# Mutating a nanobody against a Paenibacillus helix-turn-helix domain-containing protein

The target was a helix-turn-helix domain-containing protein from Paenibacillus, possibly a single domain of it: MNGTEFGAYLKQLRKRKGLTMMDVKDLCGISTPYMSQLETGYKGVLPSPEILRKLSAALGVTHIGMMIKAGHVTEDEVLTMRREHGIYD

The starting nanobody, numbered sequentially rather than by an antibody scheme: EVQLQASGGGLVQAGGSLRLSCAASGSSFSILKTAWYRQSPGKERELVAKSVAGRTRYADSVKGRFTISNDAAKNTVDLQMNSLKPEDTAVYYCNALARLRYYGITTNELVWGQGTQVTVSS

Predicted structure:
């Protein structure tokens, strides 16, 4: 996903969970200005894996799933690693 | 699956008190956020009170009169409503963001309870 697409994904997910940006701050410590920048795709900066761990926990999705959506890893990379360990889906 | 059931509504005179309860049921869950909303006829549903990570927040119209709290013995989230006014007349709804454990995977689910009617007479 590009930064704008990822930001829209975050906003939609947050709203589906019934959370304000302040609620996200209360749950995981991410400031409301920074959360707003992420949701709008401001500057296109890719959130760090640590930030994504906080967001995924607050929003109730897997960290690795959010890492894929943000572009830190690809789905192919994850599937290849699973095959190397004998995990077939 | 988590289900919520709101109860405790009724008819009360102005200046009186009511305690609403929101009971959560299901297996292998915990609660991340709870909230009470209300809806009067012809109006949109509005937030009354919420609790997130131990922090409580209230609508300006109910501050100092309403208190949201947990009752661990009953596994409920309660809304104590004091000094009730006719303007508080509404259907009250609770919701919760529940963290569920599902086949070793944790997910968060937003769950709504059915409404309970509160009527405050003059």
């Amino acid at each position: 996903m590009n930064g704008t697409e990822f930001g829209a994904y975050l906003k939609q997910l947050r709203k589906r969970k019934g959370l304000t940006m302040m609620d996200v701050k209360d749950l995981c410590g991410i400031s409301t200005p920074y959360m707003s920048q992420l949701e709008t795709g401001y500057k296109g900066v890719l959130p760090s894996p640590e930030i994504l761990r906080k967001l995924s926990a607050a929003l109730g999705v897997t960290h690795i799933g959010m890492m894929i959506k943000a572009g830190h890893v690809t789905e192919d990379e994850v599937l290849t690693m699973r095959r190397e360990h004998g995990i077939y889906d | 699956e988590v289900q919520l059931q709101a109860s405790g509504g009724g008819l009360v005179q102005a200046g009186g008190s009511l305690r609403l309860s929101c009971a959560a049921s299901g297996s292998s869950f915990s609660i991340l956020k709870t909230a009470w909303y209300r809806q009067s006829p012809g109006k949109e549903r509005e937030l009354v009170a919420k609790s997130v990570a131990g922090r409580t927040r209230y609508a300006d119209s109910v501050k100092g009169r309403f208190t949201i709290s947990n009752d661990a013995a009953k596994n409920t989230v309660d809304l104590q409503m004091n000094s009730l006014k006719p303007e508080d007349t509404a259907v009250y709804y609770c919701n919760a963001l529940a963290r569920l454990r599902y086949y070793g995977i944790t997910t968060n689910e937003l769950v709504w309870g059915q409404g309970t009617q509160v009527t405050v007479s003059s």

All structures were computer models, and the effects on binding were predicted from them, not measured.

## Trial 1

The binder mutations were R to K at position 55 (CDR2) and N to Y at position 108 (CDR3). R55 had formed a salt bridge with target D26. N108 had hydrogen-bonded to target K17 through its own backbone, bonded to the backbones of A57 and A58, and rested against L59 and G60.

Against the incumbent, here the starting design, predicted binding was far worse. No reliable complex emerged. Lysine keeps the charge, so bulky tyrosine in a close polar site is the likelier culprit, though neither mutation was isolated.

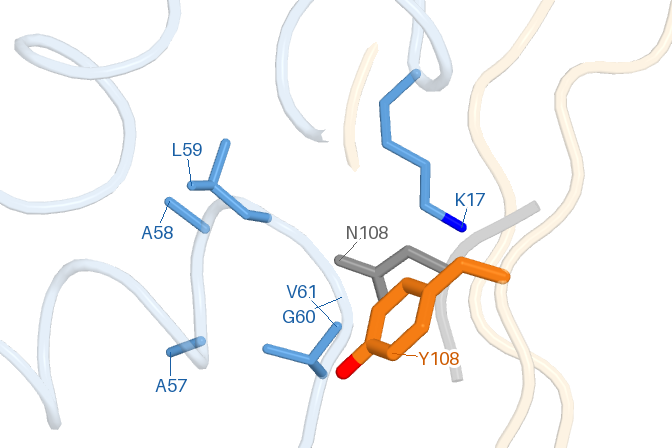
N to Y at position 108 beside target K17 and A57 through V61, with the old side chain gray, the new one orange and target residues blue. These views use one predicted model apiece and draw its polar contacts as dashes; the text follows the consensus of the predictions, so the two can differ.

## Trial 2

The binder took L to D at position 32 (CDR1), with L to F at position 97 and L to S at position 110 (both CDR3). L32 had grazed target L27, L97 had packed against K17 and L19, and L110 against K17.

This variant was predicted to bind less readily than the incumbent. Its placement was uncertain, but it may have lost the leucines' fit against a nonpolar surface that includes the hydrocarbon stem of target K17.

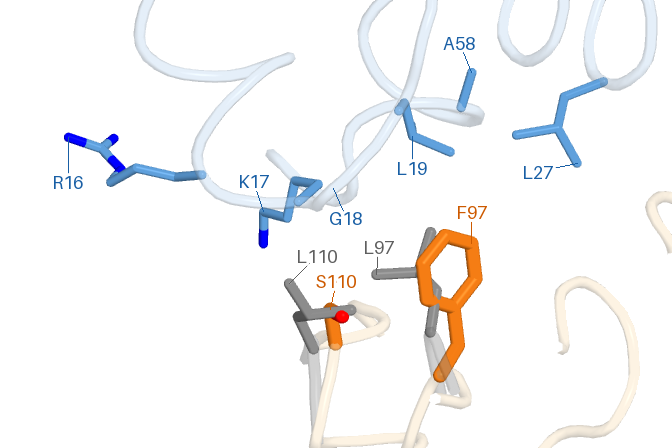
L to F at position 97 and L to S at position 110, overlaid on the earlier pose near target K17 and L19.

## Trial 3

Next came K to M at position 33 (CDR1) and A to G at position 53 (CDR2). Binder K33 had paired with target D23 and hydrogen-bonded to the G18 backbone, while A53 had brushed D26.

Compared with the incumbent, the pair produced looser predicted binding. The new contacts were unresolved. Methionine lacks lysine's ammonium group and cannot form the salt bridge, a plausible cost, although glycine may also have loosened the loop.

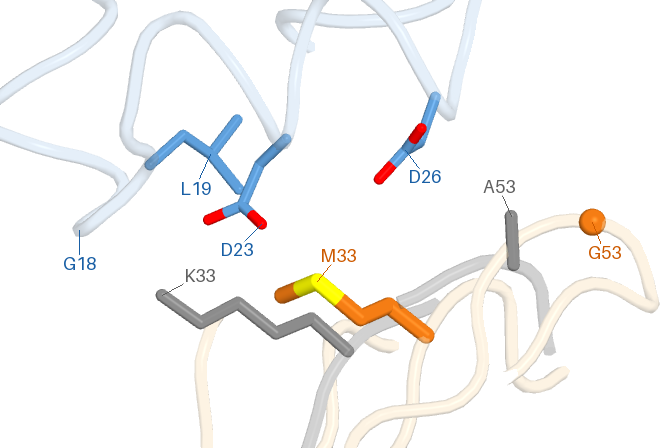
K to M at position 33 and A to G at position 53, with target G18, D23 and D26.

## Trial 4

This trial combined V to L at position 52 (CDR2), L to I at position 97 and L to T at position 110. Binder V52 had nestled among target D23, D26 and L27, and both leucines had leaned on K17.

The prediction came out worse than the incumbent's, with no dependable binding geometry. Leucine may crowd the valine's site, but either CDR3 mutation could also have been responsible.

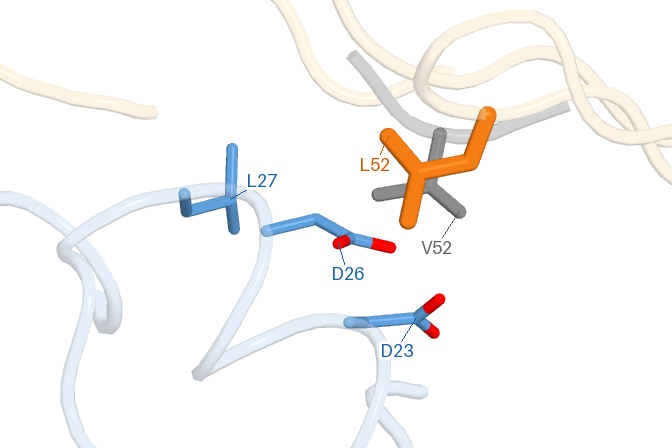
V to L at position 52, facing target D23, D26 and L27.

## Trial 5

The only mutation was L to I at position 97, where the binder's leucine had met target K17 and L19.

The binder was now expected to bind far less readily than the incumbent, and it could not be placed reliably. Isoleucine matches leucine in size but branches nearer the backbone, suggesting that shape matters here. The contacts did not explain why trial 4, which included this mutation, suffered less.

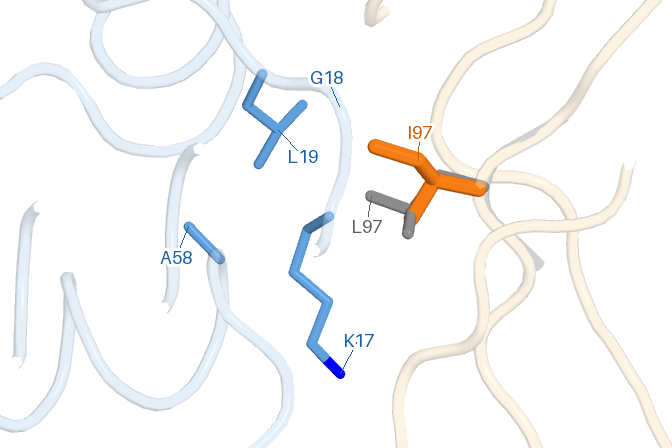
L to I at position 97, superimposed on the earlier pose beside target K17 and L19.

## Trial 6

Here L to M at position 97 accompanied L to F at position 110. Both binder leucines had touched target K17, with L97 also reaching L19.

Together they gave weaker computed binding than the incumbent and no convincing arrangement. Both replacements are hydrophobic, so hydrophobicity alone was apparently insufficient at one or both positions.

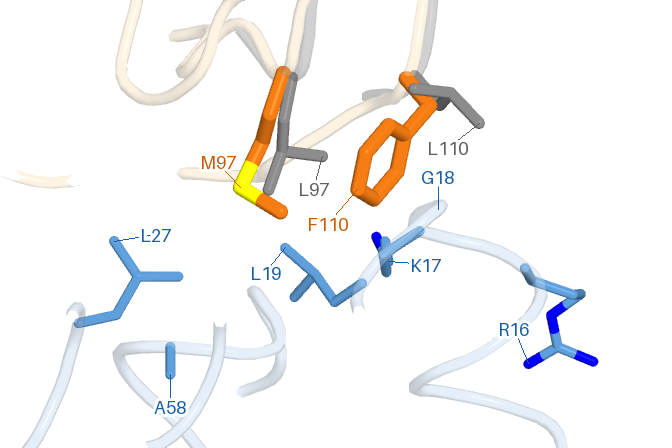
L to M at position 97 and L to F at position 110, laid over the earlier pose near target K17 and L19.

## Trial 7

The binder received S to G at position 30 (CDR1) and R to Q at position 99 (CDR3). S30 had made no lasting contact, whereas R99 had hydrogen-bonded to the backbone of target A57.

Predicted binding was better than the incumbent's, and both mutations were carried forward. Neither new residue held a steady contact. Binder N108 also lost its bond to target A57, and binder R57 stopped packing against M22. These losses did not explain the gain; altered loop preferences are one possibility, and neither mutation can take sole credit.

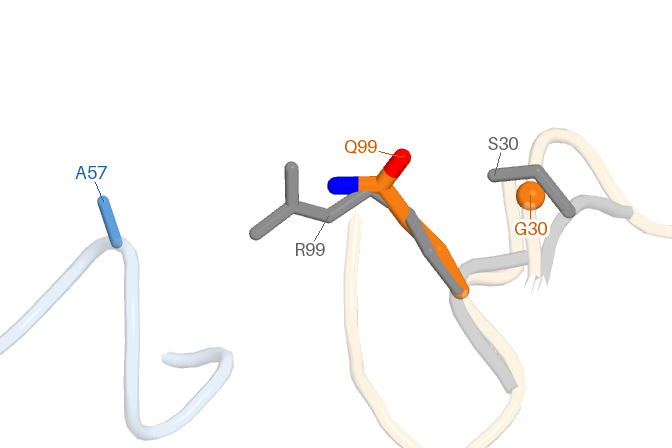
R to Q at position 99 and S to G at position 30, with target A57.

## Trial 8

On the new incumbent, R to D at position 55 joined L to I at position 97. Binder R55 had paired with target D26, and L97 had lain against K17 and L19.

The variant was predicted to bind much less readily, and its orientation was unsettled. Aspartate would probably repel target D26, but the isoleucine had been damaging alone, so the cost of reversing the charge remained unknown.

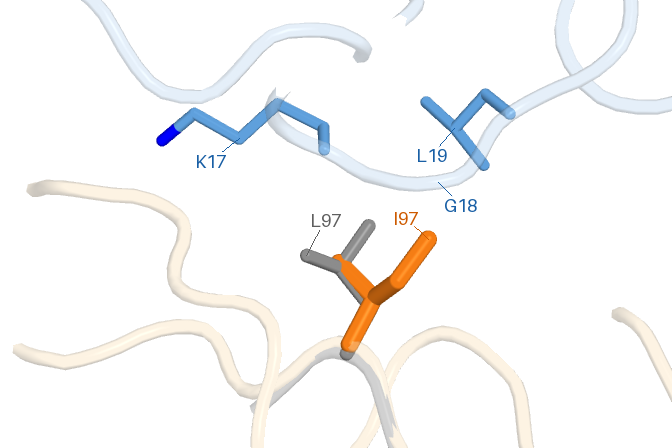
L to I at position 97, placed on the earlier pose beside target K17, G18 and L19.

## Trial 9

The mutations were L to Q at position 32 and L to I at position 97. Binder L32 had only skimmed target L27, while L97 had contacted K17 and L19.

Relative to the incumbent, they produced far looser modelled binding, without trustworthy contacts. The isoleucine could account for that, leaving little to conclude about a polar residue at position 32.

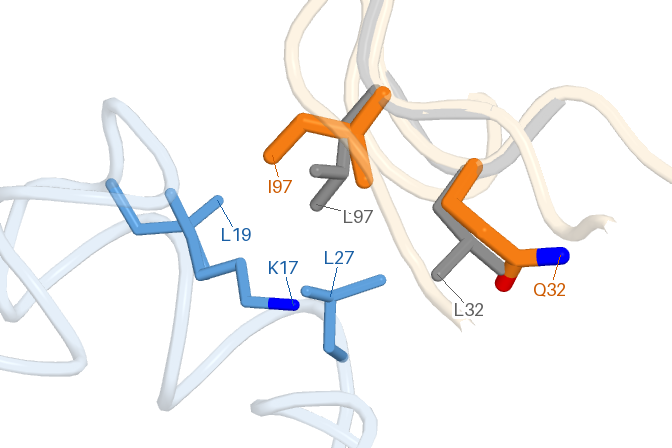
L to I at position 97 and L to Q at position 32, overlaid on the earlier pose with target K17, L19 and L27.

## Trial 10

This trial paired K to Q at position 33 with L to P at position 97. Binder K33 had engaged target G18 and D23, next to where L97 met K17 and L19.

Against the incumbent, the computed result was far worse. No clear binding mode appeared. Glutamine gives up the charge, and proline shortens the side chain's reach while constraining the backbone, so neighbouring anchors may have failed together.

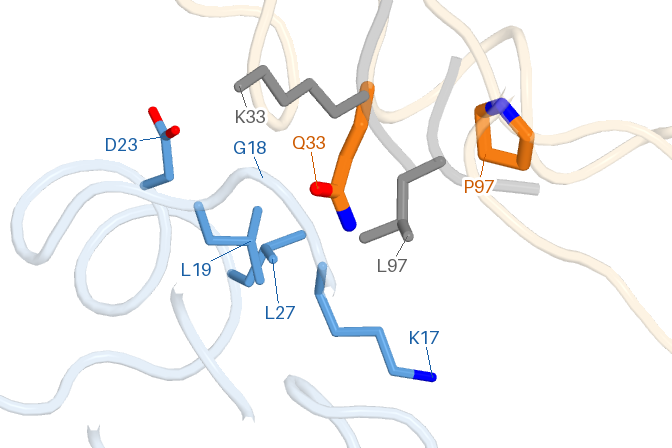
K to Q at position 33 and L to P at position 97, set on the earlier pose near target K17, G18, L19 and D23.

## Trial 11

The single mutation was F to L at position 29, a binder CDR1 site without persistent target contact.

The binder was predicted to bind about as before, and the incumbent stayed. L29 likewise made no steady contact, though binder T107 gained a hydrogen bond to the backbone of target G60. The aromatic ring seemed dispensable, and the added bond brought no evident net benefit.

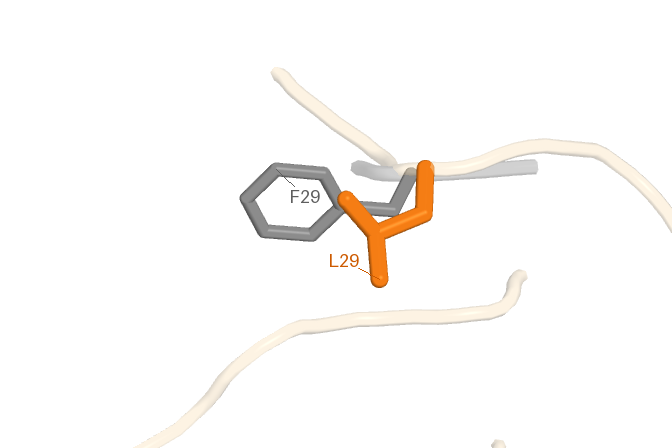
F to L at position 29, with no target residue near enough to draw.

## Trial 12

The binder took K to T at position 50 and R to Y at position 57 (both CDR2), plus L to D at position 97. K50 and R57 had formed salt bridges with target D23 and D26 respectively, and L97 had covered K17 and L19.

Compared with the incumbent, the set produced much weaker predicted binding and no credible complex. Removing positive partners for the aspartates and putting a carboxylate on a nonpolar patch could each have hurt.

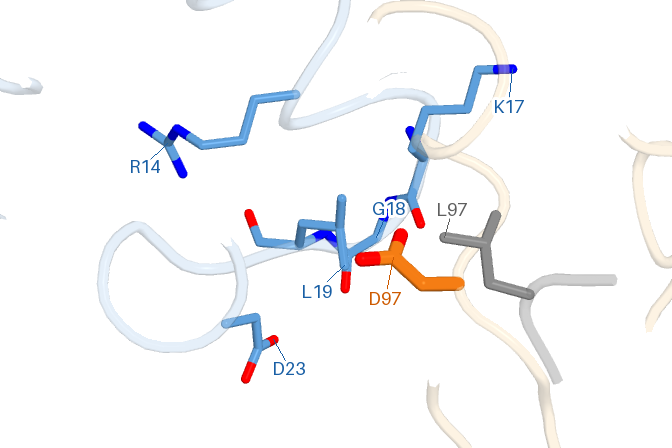
L to D at position 97, superimposed on the earlier pose among target R14, K17, L19 and D23.

## Trial 13

The mutations were L to V at position 32, E to P at position 109 (CDR3) and L to V at position 110. Binder L32 and E109 had lightly touched target L27 and K17 respectively, while L110 had packed against K17.

The prediction was far worse than the incumbent's, and the interface was unresolved. Proline may have distorted the backbone beside binder N108, or the shorter valines may have fallen short of the target.

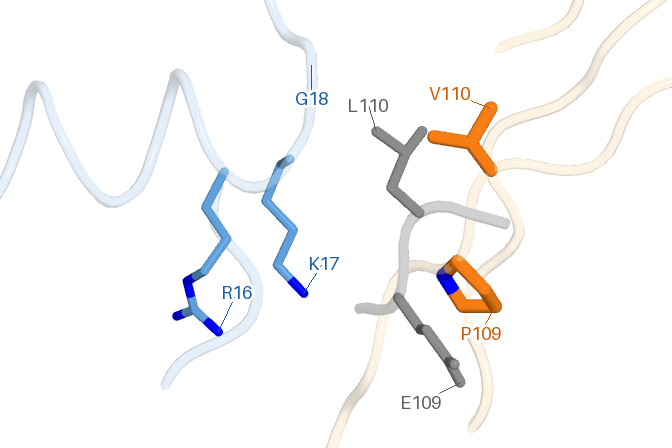
L to V at position 110 and E to P at position 109, beside target R16, K17 and G18.

## Trial 14

Here V to N at position 52 came with L to Y at position 110. Binder V52 had sat against target D23, D26 and L27, and L110 against K17.

The variant was expected to bind far less readily than the incumbent, with no reliable placement. Asparagine may suit target L27 poorly, and tyrosine may be the wrong shape beside K17, but their effects were not separated.

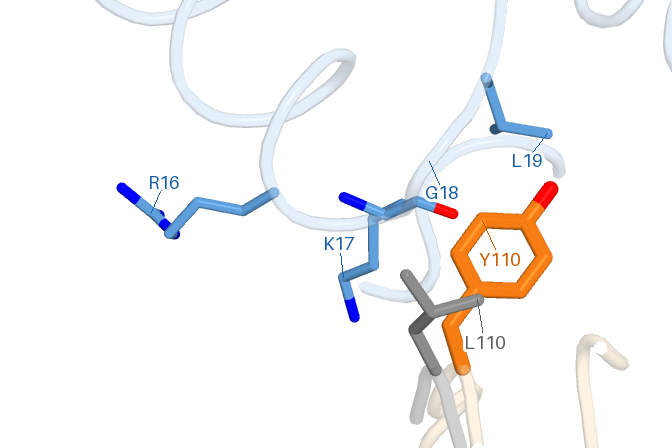
L to Y at position 110, laid over the earlier pose near target R16 through L19.

## Trial 15

The lone mutation was I to L at position 31 in the binder's CDR1, where isoleucine had held no steady contact.

It produced tighter predicted binding than the incumbent and was kept. L31 made no lasting contact either, but neighbouring L32 now packed against target L27. Binder T107 gained a bond to the target G60 backbone, while N108 lost its packing there. Since that bond also appeared without benefit in trial 11, a subtle repositioning of CDR1 seems the likelier explanation.

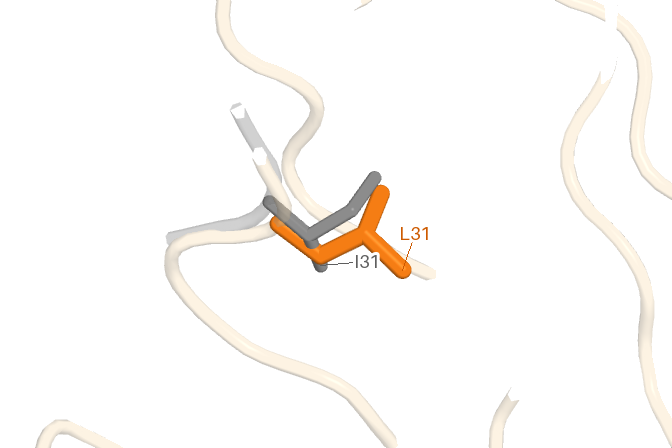
I to L at position 31, with no target residue within drawing range.

## Trial 16

The binder received T to I at position 56 (CDR2), with Y to R at position 102 and I to Y at position 105 (both CDR3). Only I105 had steadily touched the target, at T62.

Against the incumbent, predicted binding was better, and all three were retained. Y105 still met target T62, I56 and R102 made no stable contacts, and binder A53 lost its packing against D26. The ring may cover T62 better, but the contacts did not establish which mutation helped.

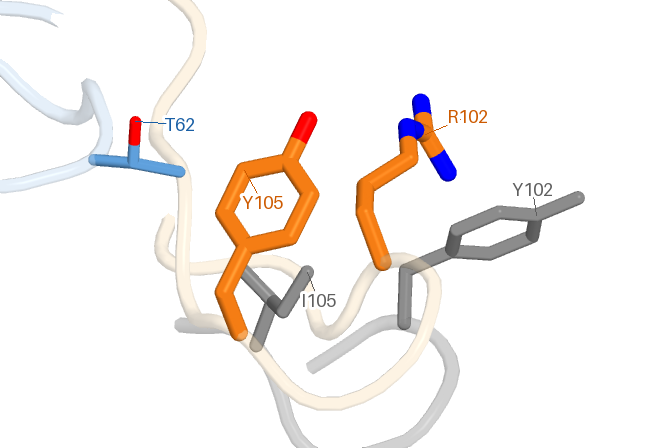
I to Y at position 105 and Y to R at position 102, with target T62.

## What the predictions favor

The best design combined the mutations of trials 7, 15 and 16: EVQLQASGGGLVQAGGSLRLSCAASGSSFGLLKTAWYRQSPGKERELVAKSVAGRIRYADSVKGRFTISNDAAKNTVDLQMNSLKPEDTAVYYCNALAQLRRYGYTTNELVWGQGTQVTVSS

It was predicted to bind far better than the start, with moderate confidence in its interface.

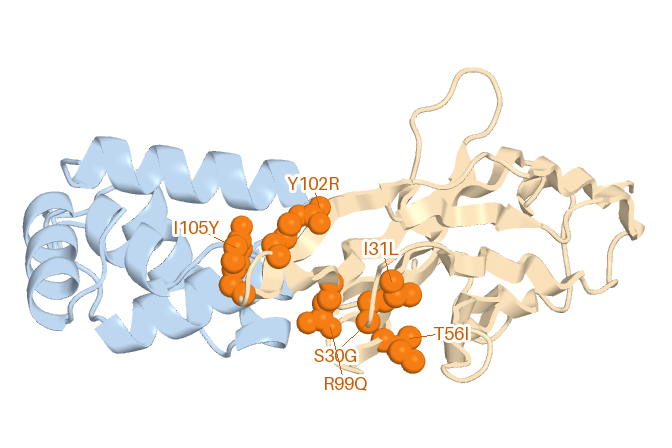
The final complex, with the target pale blue, the binder pale orange and mutated side chains as orange spheres.

The predictions favored positive binder side chains facing the target's aspartates: K33 and K50 at D23, and R55 at D26. They also favored nonpolar L32, V52 and A53 around target L27, and leucines at binder positions 97 and 110 along target K17, with L97 reaching L19. Binder N108 supplied a small polar residue bonding to target K17 and the A58 backbone, while T107 bonded to the G60 backbone and Y105 lay against T62.

The clearest thing to avoid was replacing L97, where even isoleucine carried a large predicted cost. Variants that removed salt bridges or altered positions 32, 52, 108 or 110 also scored poorly, though always with other mutations present. The predicted gains came from residues at or beyond the edge of the interface, with the central side chains left in place.